# Designing a nanobody against MTH_191

The target is the putative glutamine amidotransferase MTH_191 from Methanothermobacter thermautotrophicus.

Target sequence: CGIAGVVYKDGKLHSVGADMTRMLHALQHRGPDSAGFAIYGGLGLEENDYLLNIEVKDKPGLLDMVKETVELVSPIGSDEVIPSVENHIIYRCRITLESFSQLKPLIMDIDSIDDVIVLNGSHSFEMIKDVGSVLEIADRYDTWSKKGTHAIGHTRFSTESIVDRYHAHPFQSYIIPDITVVHNGQITNYWKIREPLERKGHIFETNNDTECIVHYVADKLASGYSLEEALEQSVKDMDGPFSYIVGTPQGVGIAKDQLGLRPGVMAENDEVFAVASEEVSLREVMDTSEVEQISPGEVRVYEI

Starting nanobody, numbered sequentially along the chain: EVQLVESGGGLVQPGGSLRLSCAASGFTFSSYAMAWYRQAPGKGRELVAGISSGGSTDYADSVKGRFTISRDNAKNTLYLQMNSLRPEDTAVYYCTARIWTHSGYTDYWGQGTLVTVSS

This is the structural model for those sequences.
């Protein structure tokens, strides 16, 4: 597995989709079976507009059912259908909600339709995740043309043939708007982290430990922690080998477990901050002779 | 009752090899991620390697390239192949599993098996 992040310090639109594509491709030397992107800052949505990203089995009538369900809550603005593999399409549509609190209930209603899975809904970032190689996914979604201020991404090597778009990284929490995580490793005290979150009423959709991370960070932010404070506390609370990158509308954060078991490097110049599992990935977005290793227990935050 | 029983530890010279095994019972082995931890004298427990239910693996930097974690779901057994052993690998090695219960995941630990690397 490989993870990567890039942030342009000037807060302006840059070709971060192309940057992330090159960074992830450099990490895929082992033949990955999935890749994922969260590309922030480029959607340009109006206040109260959201982009829904929905996996739909390609069979007669099903997309119409999805549209009807959405239209009970919001007229559909622009939309598109992206053909994907394994007899699925990816349906994307812009909607308008009265408030963020309406988003998760709508997602749950759409998810209740058989053979339909909402991959995400968001305001400030575009989520792209699918099965296949980085280049196949880049061509399918045209990640090369996507612009933004910052992005995070993940590529995975699998020893199994099971394909699952929903469980690909990034994972997203809906506790607060537009929080995503990409992760490398394992949280070995998962139950100790999850139980308090469930007691507060937070709902877990999967058994994946990355979902635990994204909910944990989102919960701390909602409780008034800064991003740096949330990540520092996570390193104290979470056991096991992990490196993760969190994306927020304001930037990125990186955390590495106290044992430091996963590789990770970062670099910074006047224009760009970047982090990746391997140095070859960083070189895709900057010329650098000064690459830092991410230390055991280290937290780093870059907010625009 | 969940049980994890390690075996295969012993005394080995630097550069040698050992294979650790962990026999698991009391849960559906194939459904859960498994890991090896170790604890050197006077230190806390540290993760060595993990493997997901689907076979994806992670390693500590200190063992990457030398150790290989694997699982045999038909035999309910987790393995750790340890090559090119060094004195700093001396520790008690523990098998762990995070298993869903009615309240979420619970971490279970075996009794440990001692690996000593010395000339």

All the structures and binding outcomes here are computed predictions, and none has been measured.

1. Will the target be bound less tightly after A35S+S56N? No, predicted binding is equally poor. The swaps add a hydroxyl to the binder's first recognition loop, CDR1, and an amide to its second, CDR2. Neither this design nor the starting one can be placed on the target with confidence, so there are no contacts to compare. The starting sequence remains the template, the best design so far, on which new swaps are made.

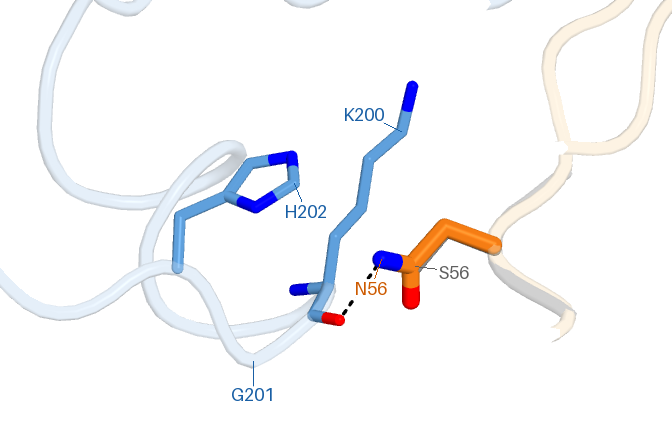
S56N near target Lys200, Gly201 and His202, with the old binder laid onto the new pose, the old side chain gray, the new one orange and the target's residues blue. Here and below, any dashes link polar atoms that lie close in one sampled model; the text follows the consensus of the predictions, so the two can differ.

2. If S56N+Y105F+T106S were adopted, would it be worth keeping? Not especially; predicted binding stays just as poor. Alongside the CDR2 amide, this design removes a hydroxyl and a methyl group from the binder's CDR3. It still finds no reliable position on the target, and the template is unchanged.

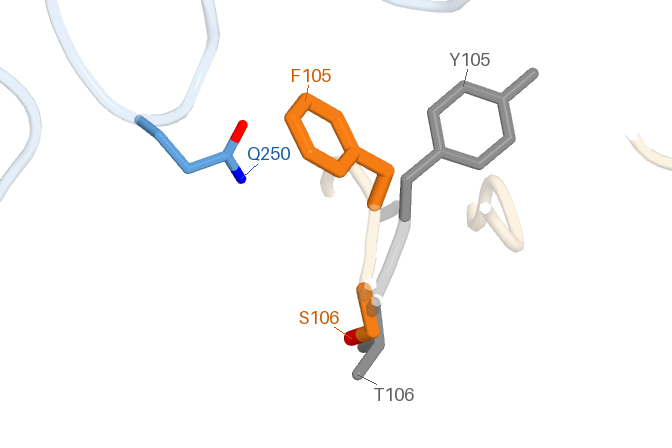
Y105F+T106S near target Gln250, with the old binder laid onto the new pose.

3. Is it true that the A33I+D107Q design binds more poorly than the template? No, it is predicted to bind far more strongly. The binder now takes a definite position, with Ile33 in CDR1 resting against target Ala222 and Ser223 at the end of a helix. Binder Gln107 in CDR3 replaces a negative charge with a neutral amide but makes no lasting contact. Either the added nonpolar surface or the lost charge could be helping, and this design cannot separate them. It becomes the template.

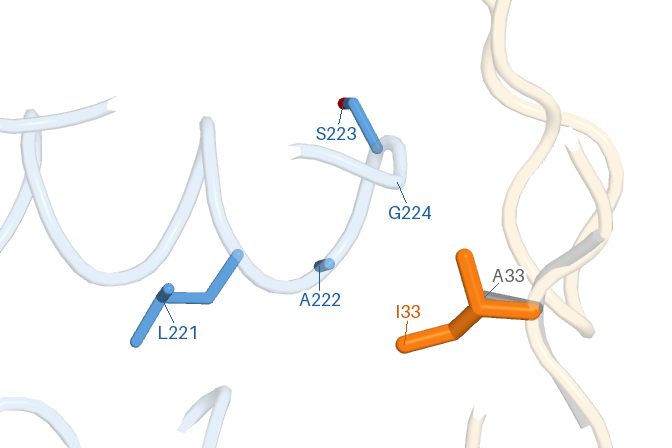
A33I beside target Leu221, Ala222, Ser223 and Gly224, with the old binder laid onto the new pose.

4. Were the binder to carry I33S+I51Y+R98S, how would it fare? Far worse than the template, by prediction. Binder Ser33 trades packing for a hydrogen bond to the backbone of target Ala222, while Tyr51 in CDR2 only grazes target Ser223, as isoleucine does. In the template's CDR3, Arg98 hydrogen-bonds to the backbone of target Gly224 and Tyr225 and lies against Ser226; the much shorter serine merely brushes Gly224. Binder Asp58, His102 and Tyr105 also lose contacts, though Ser52 and Trp100 gain some. Losing arginine's reach is a plausible cause, but three swaps come together here. None is kept.

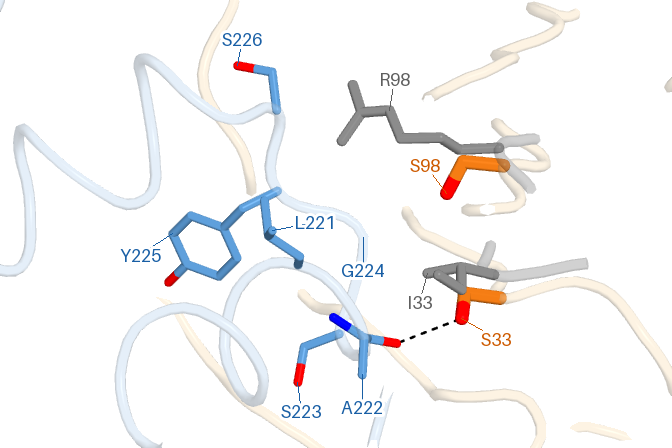
I33S+R98S beside the target stretch from Leu221 to Ser226.

5. If I33A+T106S+Q107D were made, would binding suffer? Yes, predicted binding suffers greatly. The binder gives up the isoleucine that meets target Ala222 and Ser223, and it can no longer be placed reliably. Its positions 106 and 107 have no stable target contacts to lose. This design is simply the starting sequence plus T106S, so that swap alone does not rescue the start. The template stays.

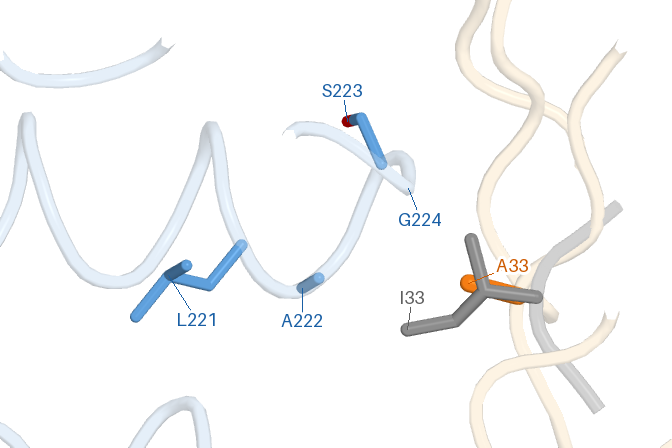
I33A beside target Leu221, Ala222, Ser223 and Gly224.

6. Will the target be bound less tightly after I33A+S56N+T96V? No, about equally tightly in the prediction. Binder Ala33 only skims target Ala222 to Gly224, Asn56 lightly touches target Lys200 and Ser223, and position 96, at the base of CDR3, has no lasting contact before or after. Elsewhere, binder Ile51 gains a backbone-to-backbone hydrogen bond with target Ser223, and Trp100 meets target Ile179. Binder Arg98 exchanges its bond to the backbone of target Tyr225 for a salt bridge with Glu229. These gains may offset the lost packing. The template stays, but Ile33 appears dispensable here, which casts suspicion on Asp107 in design 5.

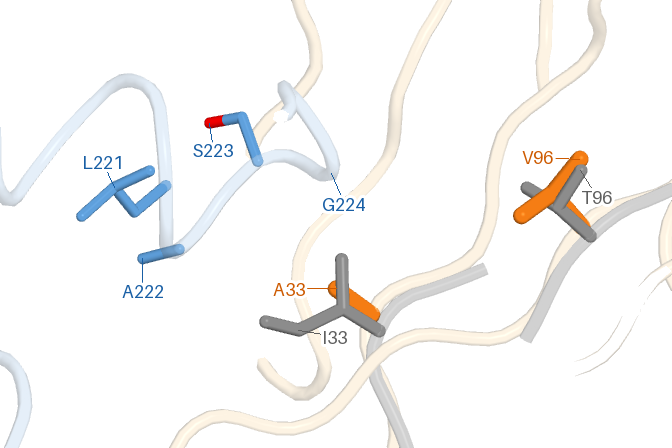
I33A+T96V, with target Leu221 to Gly224 drawn.

7. Would I33A+S56N+T96V+T106S be worth keeping? Yes, predicted binding improves slightly. Binder Ile51, Arg98 and Trp100 change contacts as in design 6, and Ala33 again touches the helix end lightly. Binder Asn56 now settles against target Lys200, which the shorter serine scarcely reaches. Only T106S separates this design from design 6, yet neither threonine nor serine there holds a target contact, so its small effect is presumably indirect. All four swaps enter the template.

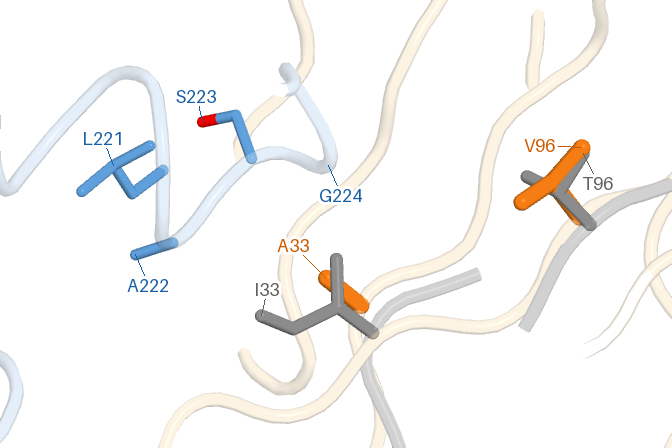
I33A+T96V in the four-swap design, with target Leu221 to Gly224 drawn.

8. A colleague might expect the I99Y design to bind more poorly than the template; is that so? No, predicted binding is comparable. Neither isoleucine nor the larger, aromatic tyrosine at this CDR3 position engages the target consistently. Next door, binder Arg98 gains packing against target Tyr225 and loses its salt bridge with Glu229, perhaps an even trade. The swap is not adopted.

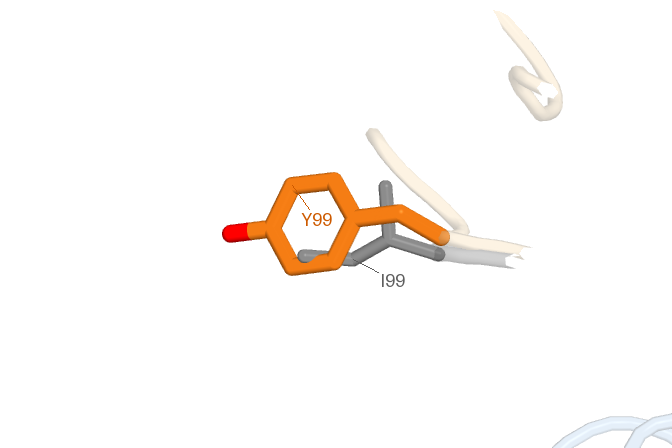
I99Y, with no target residue close enough to be drawn.

9. How would the binder fare with A35S+I99Y? It is expected to bind better than the template. Binder Ser35 in CDR1 grazes target Gly224 just as alanine does, Tyr99 still has no lasting contact, and Arg98 again loses its salt bridge with target Glu229. Comparison with design 8 points to the added hydroxyl at position 35 as useful, at least alongside Tyr99, though the contacts do not explain why. Both swaps join the template.

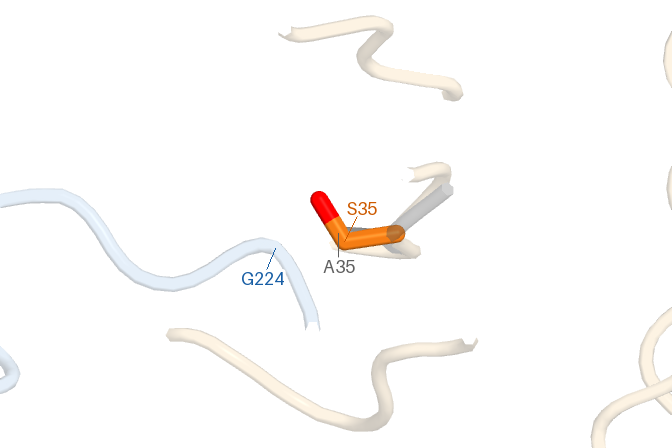
A35S beside target Gly224.

10. If S35A+Y99I+Q107K were made, would binding suffer? Yes, and the predicted loss is large. The three binder positions have little or no target contact in the template, yet the design has no dependable placement. It differs from design 7 only by Q107K, which singles out the lysine. Since the designs with negative Asp107 also fail to settle, a reasonable inference is that this position prefers a neutral side chain to either charge, for reasons the contacts do not reveal. The template is unchanged.

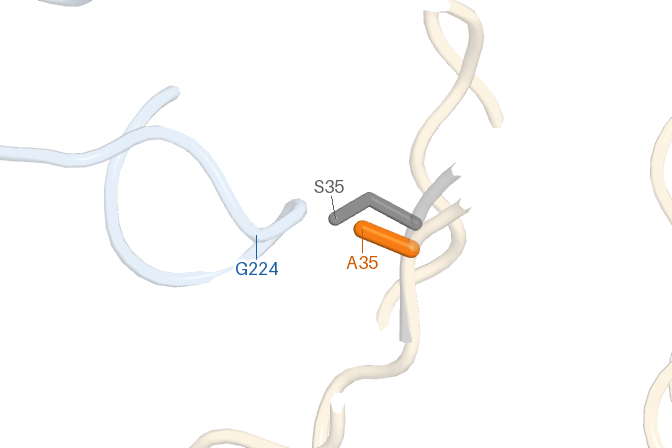
S35A beside target Gly224.

11. Will the target be bound less tightly after Y99I alone? Yes, slightly less tightly, as modelled. Binder position 99 holds no regular target contact with either side chain, and Ala33 gains packing against target Ser223, so the contacts do not account for the dip. Tyrosine may help a little through the shape of CDR3 when Ser35 is present. The template keeps Tyr99.

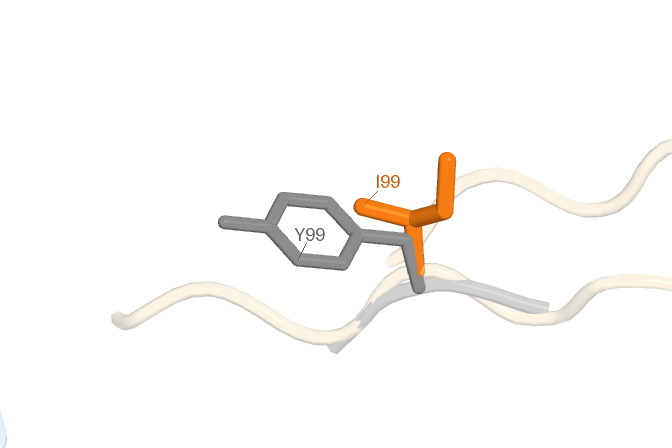
Y99I, with no target residue near enough to show.

12. If S53T+G54S+Y99I were adopted, would it be worth keeping? Not especially; computed binding hardly changes. In the binder's CDR2, Thr53 brushes target Ala222 as serine does, while positions 54 and 99 make no persistent contact before or after. The added methyl group and serine side chain seem to find nothing new to hold, and the template stays.

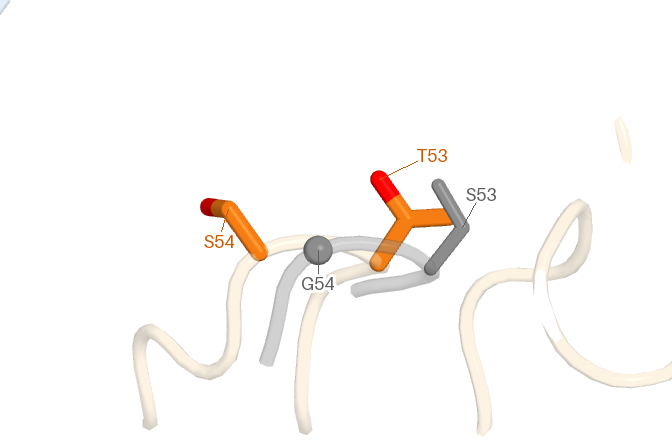
S53T+G54S, with no target residue close enough to be drawn.

13. Is it true that S53T by itself makes the binder bind more poorly? Yes, though the predicted loss is slight. The light touch on target Ala222 is unchanged, so the contacts offer no explanation. S53T and Y99I each cost a little alone, yet design 12 holds level with both. G54S may compensate there, but such small differences deserve caution. The template keeps Ser53.

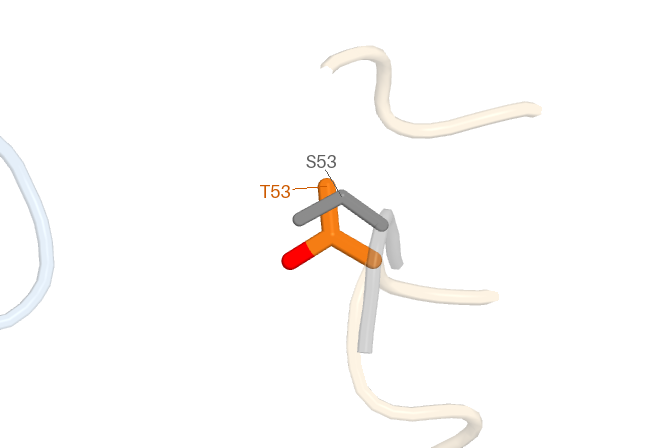
S53T, with no target residue near enough to show.

14. Were the binder to carry T101I, how would it fare? Its predicted binding is worse than the template's. Binder Thr101 in CDR3 lightly touches target Pro177 and Pro249, whereas isoleucine grazes only Pro177. Neighbouring binder His102 loses its hydrogen bonds to target His123 and Ser124 while gaining one to Tyr50, and the backbone of binder Tyr105 loses its bond to target Gln250. Replacing a hydroxyl with a bulkier nonpolar group probably shifts the loop away from these partners. The swap is dropped.

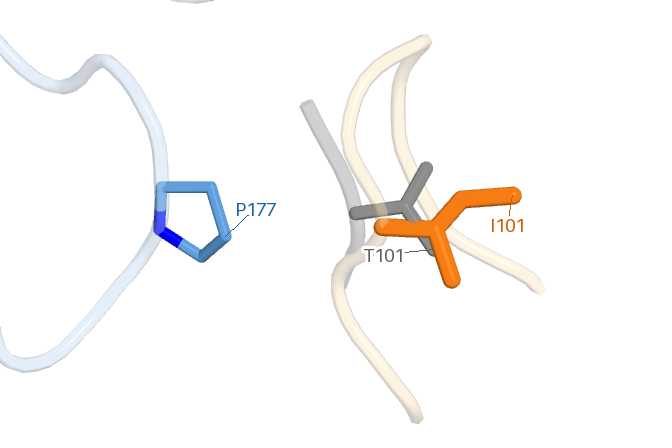
T101I beside target Pro177.

The best design overall is design 9, which differs from the start by A35S+S56N+T96V+I99Y+T106S+D107Q. It is predicted to bind far better than the starting nanobody, and its modelled interface carries moderate confidence.

Final sequence: EVQLVESGGGLVQPGGSLRLSCAASGFTFSSYAMSWYRQAPGKGRELVAGISSGGNTDYADSVKGRFTISRDNAKNTLYLQMNSLRPEDTAVYYCVARYWTHSGYSQYWGQGTLVTVSS

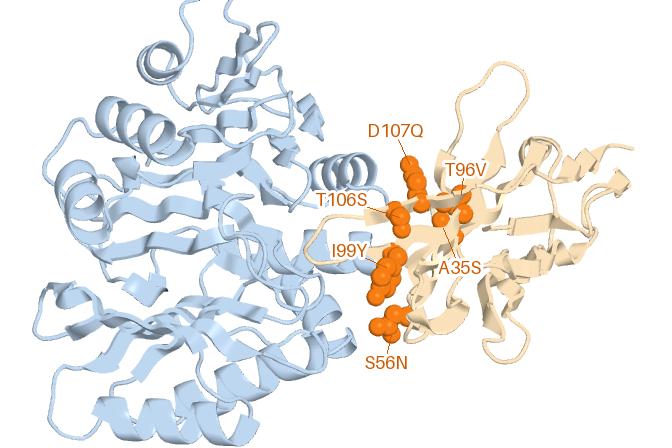
The whole final complex, with the target pale blue, the binder pale orange and the side chains that differ from the start as orange spheres.

What does this target want from a binder? The predictions favor a grip on the helix end and loop from target Lys220 to Ser226, carried by residues present from the start. A long hydrogen-bond donor suits binder position 98, where arginine reaches the backbone of target Gly224 and lies along Tyr225 and Ser226. Binder Ile51 pairs its backbone with that of target Ser223. The acidic binder Asp58 forms a salt bridge with target Lys220 and hydrogen-bonds to Tyr225, despite the like charge of target Asp219 nearby. From the binder's framework, nonpolar Leu47 covers target Tyr225, and Tyr37 hydrogen-bonds to target Glu229.

The modelled interface also relies on aromatic residues in CDR3. Binder Trp100 rests against target Ile176, Leu221 and Thr248. Binder His102 packs against target Tyr50 and His123 and hydrogen-bonds to Glu47, His123 and Ser124, while binder Tyr105 holds target Gln250 through packing and a backbone hydrogen bond. Most of these anchors are never swapped here, so their importance is inferred from the structure.

Around them, the predictions favor small, polar Ser35 and Thr101 and neutral Gln107 in the binder, with slight preferences for Ser53, Tyr99 and Ser106. Position 33 can accept alanine or isoleucine, depending on the accompanying swaps. They argue against lysine, and probably aspartate, at 107, against isoleucine at 101 and, less certainly, against shortening Arg98.